# Shaping a minibinder against a Peptidase S74 domain-containing protein

The target is a Peptidase S74 domain-containing protein from Actinomycetes.

Target sequence, possibly a single domain: MEPVTPAPASPSAPPPVSGGAEGEPVDGHRVLDAVAALPISTWRYQWEPEGVRHLGPMAQDWQSVIGLGADGRTIPTVDAIGVLLTSVQALERRVRELEGRLGRLTGVPGPPGPGG

Starting binder: KTEEKKKELIRIIQTIDDLTVRLSLIKMLENYENGSMSDEEFEERYEKAMEAMKTGDQTTPFREPQ

Folding the sequences together gives this model.
């Protein structure tokens, strides 16, 4: 009779965080939300003395949440910097948007947005 | 011998792609060369590094309860 082996039950690969087609701006809102969800821990390499501590995501969590240039064992430094820069810009925009909303509610005009 | 392991570590540092691993290994080498690390400690840490690279299990998290 027909083959009954279902597809593996494993979850699908994580979606890419950057969503823009060529020539489109990066969706910084999605990048920032991914960074906010990224587990952060302290850790050390196994060859380092016990007193050594690094702060950041584990590589497997980076692969699951971000996906950029990741193989689950390493986090490419250039991509980490790009994600940080994108996140800072998105956060700045979000703060300016919130300041504008607050100004409208309280009658104090917010600063003009730079656009974008 | 320790000297042979040091030479192999230098070679690995020169060829490894992962920047943060490379920098960590450079620090180990610096500590050994400046006298902060004994031959025995260097060999122990070297062996731990080689095993971790072989298995891919390179990190130990410090998420202790508190």
């Amino acid at each position: 009779m027909e083959p009954v082996t279902p597809a593996p039950a494993s979850p699908s690969a994580p979606p890419p965080v950057s969503g823009g087609a060529e020539g489109e701006p990066v969706d910084g809102h999605r990048v920032l939300d991914a960074v906010a969800a990224l587990p952060i821990s302290t850790w050390r390499y196994q060859w380092e003395p016990e007193g050594v501590r690094h702060l950041g995501p584990m590589a497997q969590d980076w692969q699951s949440v971000i996906g950029l240039g990741a193989d689950g064992r390493t986090i490419p430094t250039v991509d980490a910097i790009g994600v940080l820069l994108t996140s800072v810009q998105a956060l700045e925009r979000r703060v300016r948007e919130l300041e504008g909303r607050l100004g409208r509610l309280t009658g104090v005009p917010g600063p003009p947005g730079p656009g974008g | 011998k320790t000297e042979e392991k040091k030479k192999e570590l230098i070679r690995i540092i020169q060829t490894i792609d992962d920047l943060t691993v490379r920098l960590s290994l450079i620090k180990m080498l610096e500590n050994y060369e400046n006298g902060s690390m004994s031959d025995e400690e260097f060999e122990e840490r070297y062996e731990k590094a080689m095993e971790a690279m072989k298995t891919g299990d390179q990190t130990t998290p410090f998420r202790e309860p508190q």

Every structure and binding outcome here is a computational prediction, and none was measured experimentally.

## 1. L19F/S24Y

What happens when L19F/S24Y puts two aromatic rings on the binder's second helix? The variant ranks worse than the starting sequence, which remains the working design. Large rings can bury more surface, but they need somewhere to fit. Neither design has a reliable placement on the target, so contacts cannot explain the drop.

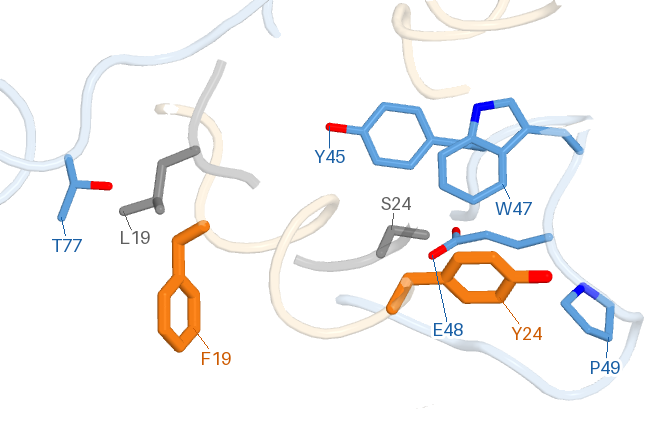
S24Y and L19F near target Y45, W47, E48, P49 and T77, with old side chains gray, new ones orange and target residues blue. In every panel, a dashed line is a polar contact in that particular model; only those that persist from model to model count as bonds in the text.

## 2. T60E/F62G

How does the binder take T60E/F62G, which adds an acid to its strand and strips a ring from the following loop? The pair is predicted to be tolerated, without gain, and is not kept. With both poses uncertain, this says little about what either position needs.

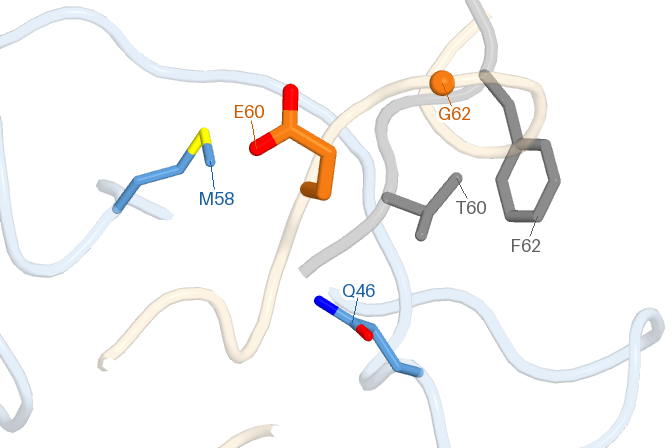
F62G and T60E with target Q46 and M58, the old binder overlaid on the new pose.

## 3. L25N/A52E

What if L25N/A52E makes the second and third helices more polar? The variant is predicted to bind worse and is dropped. Losing nonpolar packing could be responsible, as could asparagine's low helix propensity, but there is no trustworthy pose to check either idea against.

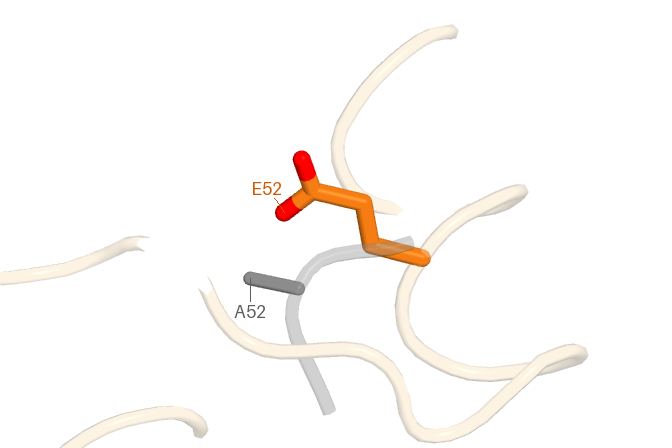
A52E, with the old binder overlaid on the new pose and no target residue near enough to draw.

## 4. L25R

Does the second helix accept a long, positive side chain, as in L25R? By the model, this variant is less likely to bind, and its placement remains unresolved. Both variants with a polar residue here fall behind, suggesting that the position prefers something hydrophobic. Leucine stays.

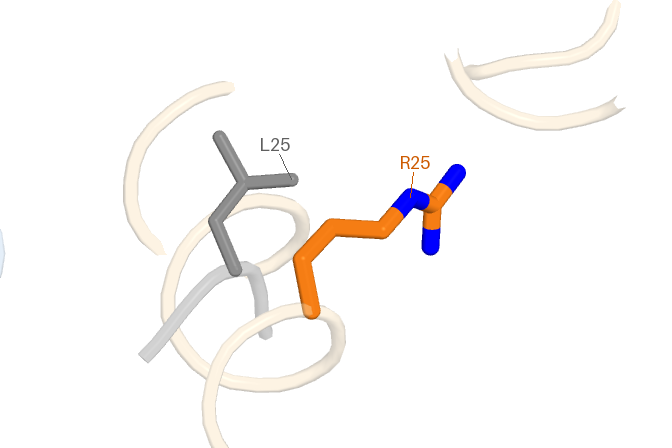
L25R, with the old binder superposed on the new pose and no target residue in range.

## 5. Q58K

What does Q58K do by adding a positive charge to the loop before the binder's strand? It ranks about the same. Exchanging one flexible polar side chain for another leaves the docking just as uncertain, and the working design is unchanged.

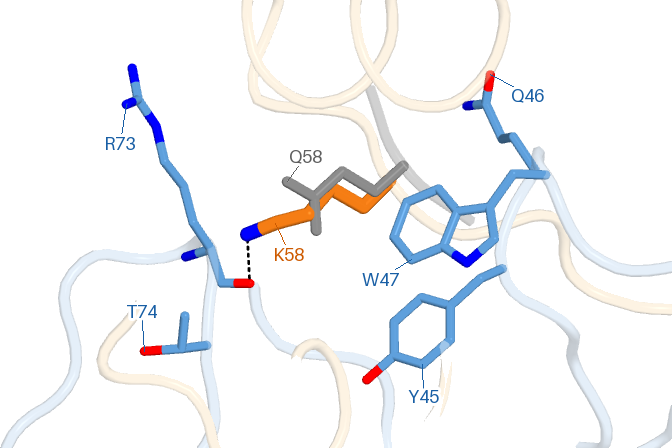
Q58K beside target Y45, Q46, W47, R73 and T74.

## 6. Q58L/T59Y

And if Q58L/T59Y gives that loop a leucine and the strand a tyrosine? The variant is predicted to bind better and becomes the working design.

There is now a credible pose to read. Binder L58 rests against target Y45 and W47 and forms a backbone-to-backbone hydrogen bond with target Q46. Binder Y59 lies against target W43, Y45, M58 and A59, bonding through its backbone to Q46 and through its hydroxyl to the backbone of A59. Larger hydrophobic surfaces plausibly suit this aromatic patch, though the credit belongs to the pair.

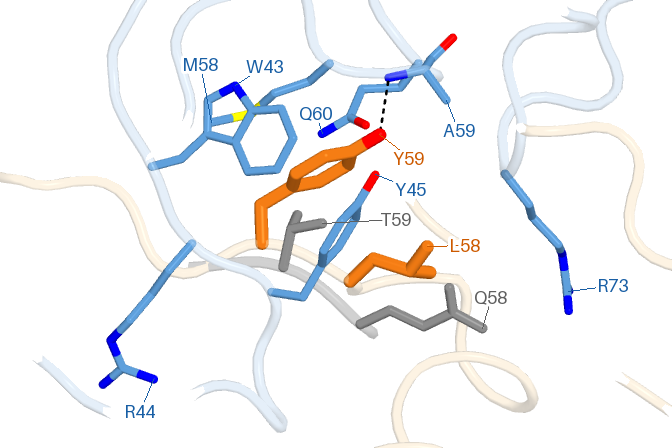
T59Y and Q58L among target W43, R44, Y45, M58, A59, Q60 and R73.

## 7. L19P/R45N

How do the second and third helices respond to L19P/R45N? The variant ranks worse and is set aside. In the working design, L19 touches target T77 and hydrogen-bonds to it through the binder's backbone, while binder R45 bonds to the backbone of target W47 and leans on target P49.

After the swaps, the pose is unreliable. Proline has no backbone NH to donate and asparagine lacks arginine's reach, so either could be at fault.

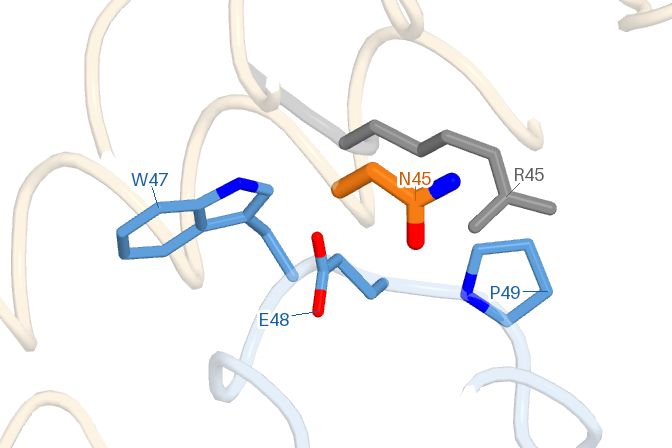
R45N next to target W47, E48 and P49.

## 8. D18L/V21M/Y59F

What comes of D18L/V21M/Y59F, which places nonpolar side chains in a loop, the second helix and the strand? It is predicted to be severely damaging and is discarded.

Binder D18 normally touches target T74 and I75 and hydrogen-bonds to the I75 backbone, which a leucine side chain cannot do. Binder V21 sits against target Y45, where methionine may be too long, and Y59F removes a bonding hydroxyl. The variant has no dependable pose, and the three effects cannot be separated here.

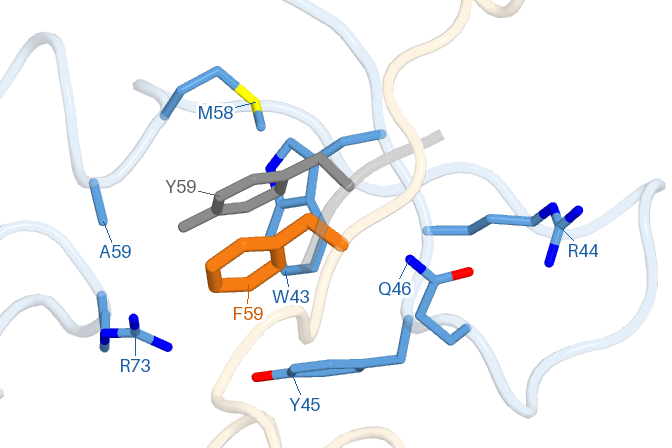
The Y59F swap of the triple variant, with target W43, R44, Y45, Q46, M58, A59 and R73.

## 9. Y59F

What about Y59F alone? It is predicted to bind worse, so tyrosine stays. Phenylalanine retains the ring but lacks the hydroxyl that reaches the backbone of target A59, and the pose again becomes uncertain. That bond probably helps fix the ring in place. The larger drop for the triple variant suggests that D18L, V21M or both add harm of their own.

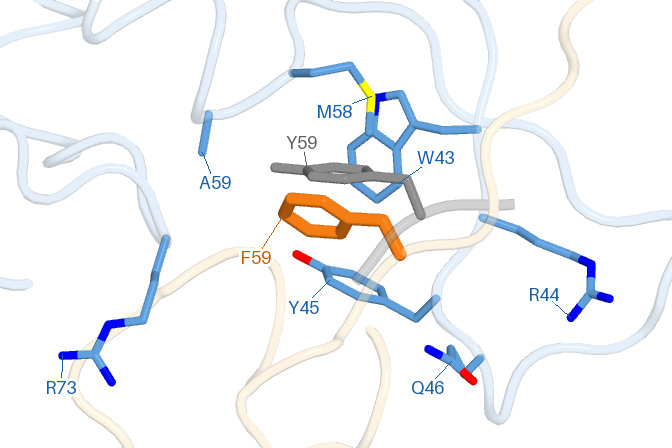
Y59F alone, with target W43, R44, Y45, Q46, M58, A59 and R73.

## 10. A49M

Does lengthening a side chain on the third helix with A49M make a difference? The swap ranks better and joins the working design. Both alanine and methionine touch target W47, but flexible methionine can presumably cover more of the ring.

Other contacts shift too. Binder M53 now meets target W47, and binder T20 trades packing against target Y45 for a hydrogen bond. Target T77 loses a backbone bond from binder D17 and packing from binder L19.

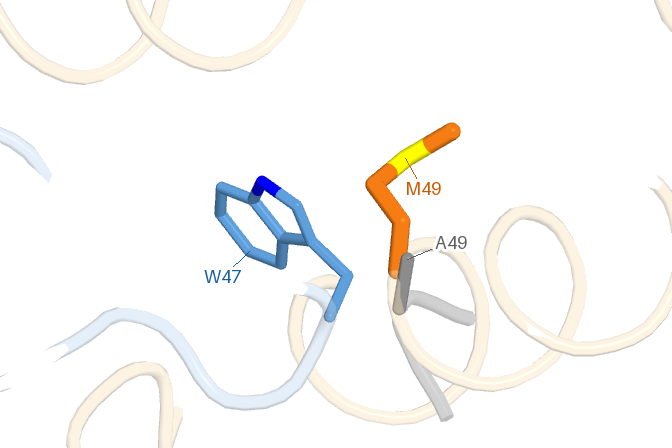
A49M against target W47.

## 11. T60S/F62W

What if T60S/F62W trims a strand residue and enlarges the loop's ring? By the model, the variant is far less likely to bind, and it is rejected.

Binder T60 pairs its backbone with target R44, packs against it and hydrogen-bonds to target Q46. Binder F62 pairs with the backbone of target T42 and touches target T42 and R53. The variant cannot be placed with confidence. Serine favors strands less than threonine does, and tryptophan may be too bulky, but neither is tested alone.

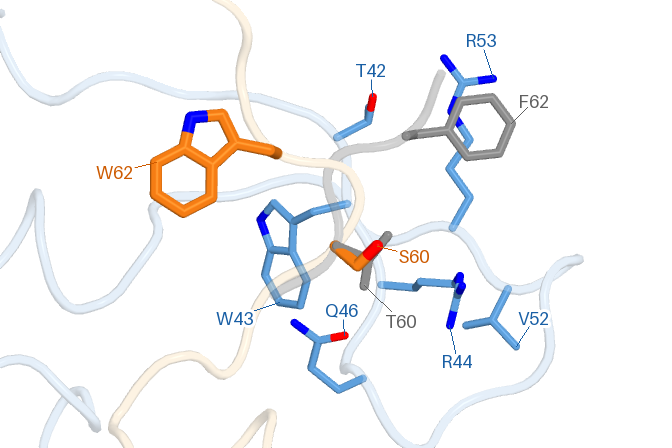
F62W and T60S overlaid on the earlier design's pose, with target T42, W43, R44, Q46, V52 and R53.

## 12. T60I

How does T60I fare at the same strand position? It is predicted to be advantageous and is carried forward. Isoleucine preserves the backbone pairing and packing with target R44, while the hydrogen bond to target Q46 gives way to packing. Like threonine, it is beta-branched and suits a strand, so shape and nonpolar surface seem to matter more here than a hydroxyl.

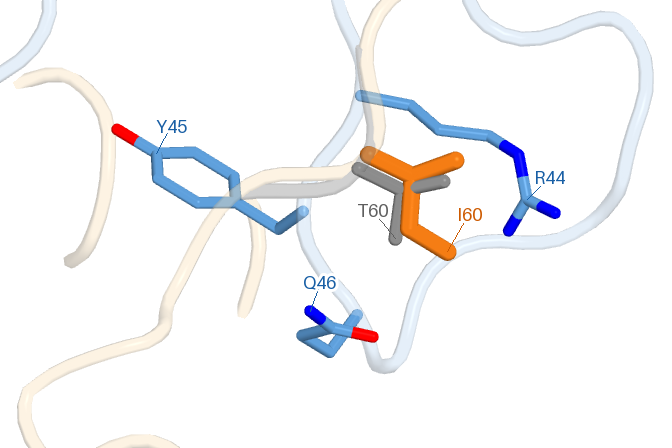
T60I alongside target R44, Y45 and Q46.

## 13. K48L

Can the third helix trade a charge for a hydrophobic side chain through K48L? The variant ranks far worse, and lysine stays. Either residue touches target W47, but binder I16 loses target T74, and binder L58 loses target W47 and R73. Perhaps lysine's long chain and positive charge suit the tryptophan ring, whereas branched leucine disturbs the surrounding fit.

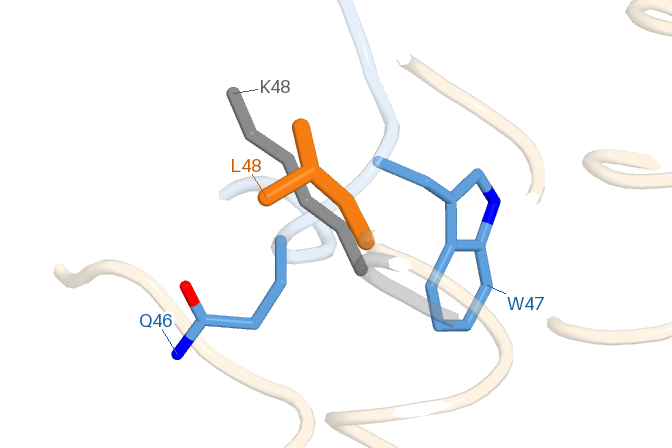
K48L beside target Q46 and W47.

## 14. D17Y

What does D17Y bring to the loop between the first two helices? It is predicted to bind far worse and is not adopted. Tyrosine still touches target P76, but a backbone-to-backbone bond replaces aspartate's side-chain bond to the backbone of target T77. Binder I16 and M28 also lose target T74 and W47, respectively. Added bulk or lost charge may shift the binder, though these contacts only partly explain so large a drop.

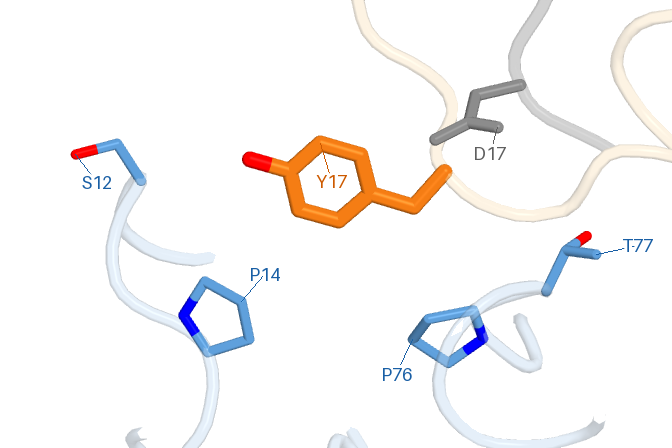
D17Y with target S12, P14, P76 and T77.

## 15. F62Q

How does a neutral amide, F62Q, compare with the ring in the loop after the strand? It ranks worse, leaving the working design as it is. Glutamine keeps the backbone bond and packing with target T42 but touches target W43 in place of R53. Binder D17 also loses its bond to target T77. Giving up the contact with target R53 is a plausible cost.

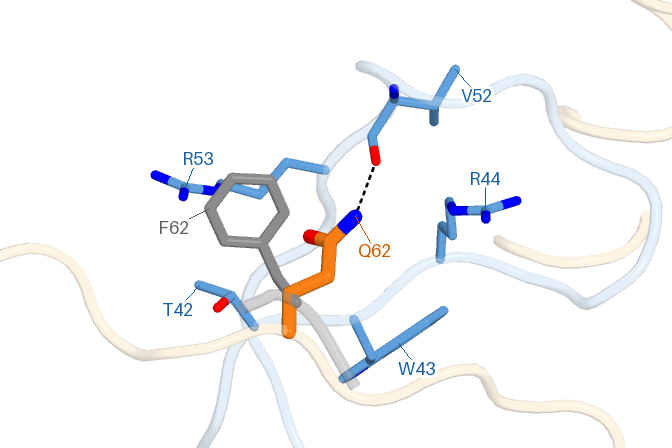
F62Q near target T42, W43, R44, V52 and R53.

## 16. K54R

Does K54R, exchanging positive side chains late in the third helix, change anything? It is predicted to bind about as well and is not retained. Both residues bond to target R73 through the binder's backbone, which may explain the indifference. A new hydrogen bond from binder D57 to target Q46 brings no evident benefit.

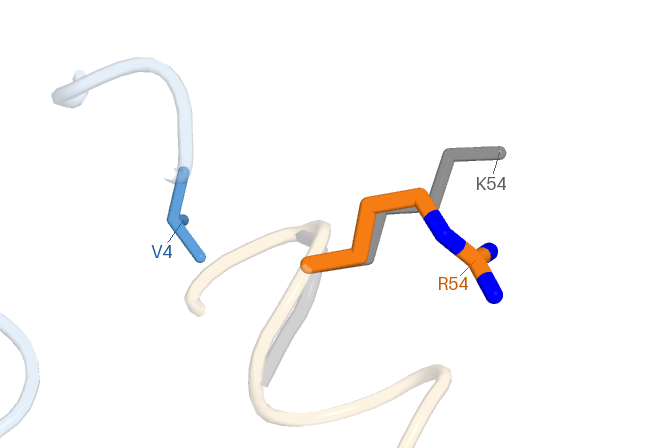
K54R with target V4.

## 17. E40A

What follows when E40A removes an acid from the third helix? The swap is predicted to be tolerated but offers no gain, so glutamate remains. Neither residue makes lasting contact with the target, and both sit comfortably in helices, which fits the neutral result.

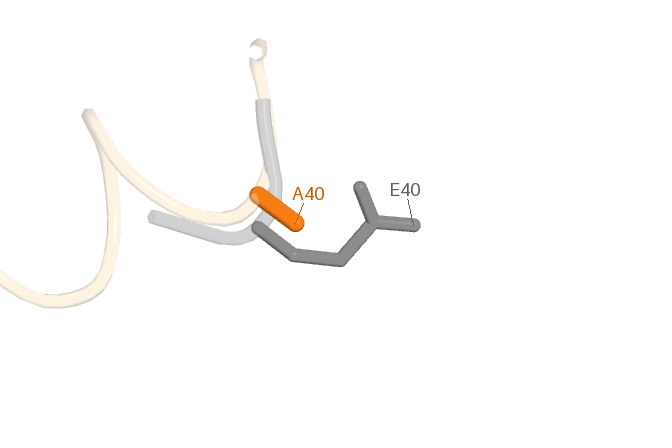
E40A, with no target residue close enough to show.

## 18. M53W/D57N/F62D

How does M53W/D57N/F62D fare, changing the third helix and the loops on both sides of the strand? The variant is predicted to bind better and becomes the working design.

Binder D62 keeps the backbone pairing and packing with target T42, adding a side-chain hydrogen bond to it and a salt bridge with target R53. Binder W53 gives up methionine's contact with target W47 to lie against target M1, R73 and T74, retaining its backbone bond to R73. Binder N57 bonds through its backbone to target Q46, as aspartate does.

Elsewhere, binder D17 switches to a backbone-to-backbone bond with target T77, and binder V21 loses its bond to target Y45. The salt bridge is an appealing explanation, since neutral glutamine at 62 misses target R53, but no swap is isolated.

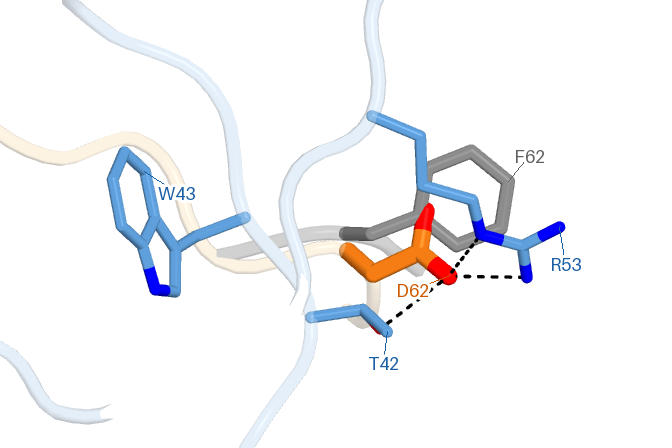
F62D with target T42, W43 and R53.

## 19. M49Y/L58I/Y59L

What if M49Y/L58I/Y59L reshapes hydrophobic side chains across the third helix, loop and strand? The variant ranks far worse and is dropped. Binder Y49 still touches target W47, but binder I58 loses target R73. Binder L59 keeps only target W43 and Y45, forfeiting tyrosine's hydrogen bonds and its packing with target M58, A59 and Q60. Binder I16 and D17 lose contacts as well. Given Y59F, the missing tyrosine is a likely contributor, though the other swaps may share the blame.

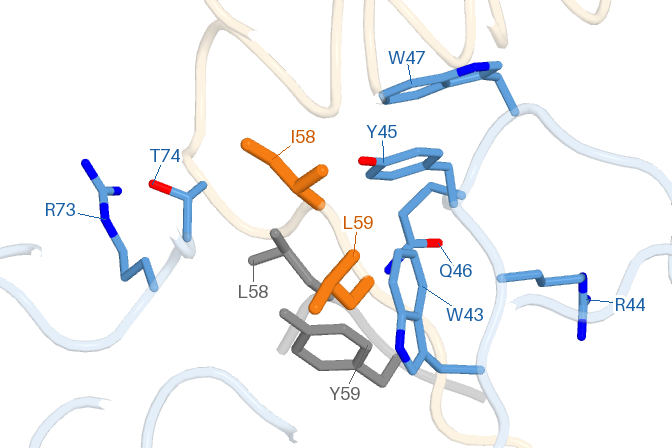
Y59L and L58I among target W43, R44, Y45, Q46, W47, R73 and T74.

## What does this target want from a binder?

The best design overall carries A49M/M53W/D57N/Q58L/T59Y/T60I/F62D. It ranks far better than the start and has a confidently predicted interface.

Final binder: KTEEKKKELIRIIQTIDDLTVRLSLIKMLENYENGSMSDEEFEERYEKMMEAWKTGNLYIPDREPQ

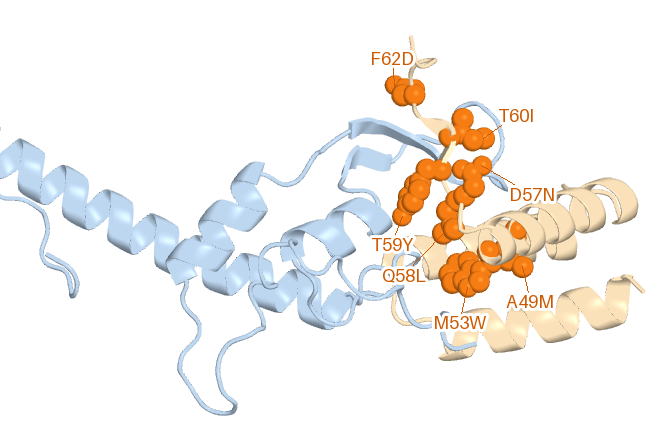
The whole final complex, with the target pale blue, the binder pale orange and side chains that differ from the start as orange spheres.

The predictions favor a binder whose residues 58, 60 and 62 pair backbones with target Q46, R44 and T42. Along that stretch they favor tyrosine at 59, with its hydroxyl reaching the backbone of target A59, and nonpolar, beta-branched isoleucine at 60. Leucine at 58, aspartate at 62 facing target R53, and nearby tryptophan at 53 are supported only in combination with other swaps.

They also favor surrounding target W47 with binder L25, M28, K48, M49, A52 and L58, preferring methionine to alanine at 49 and lysine to leucine at 48. Binder residues 16 to 19 hold a further patch, target T74 to T77, where the predictions support keeping D17, D18 and L19.

The swaps to avoid, by the model, are those that remove the hydroxyl at 59 or put a polar residue at 25, leucine at 48, tyrosine at 17 or glutamine at 62. Extra hydrophobic surface appears to help only where it fits the contacts around it.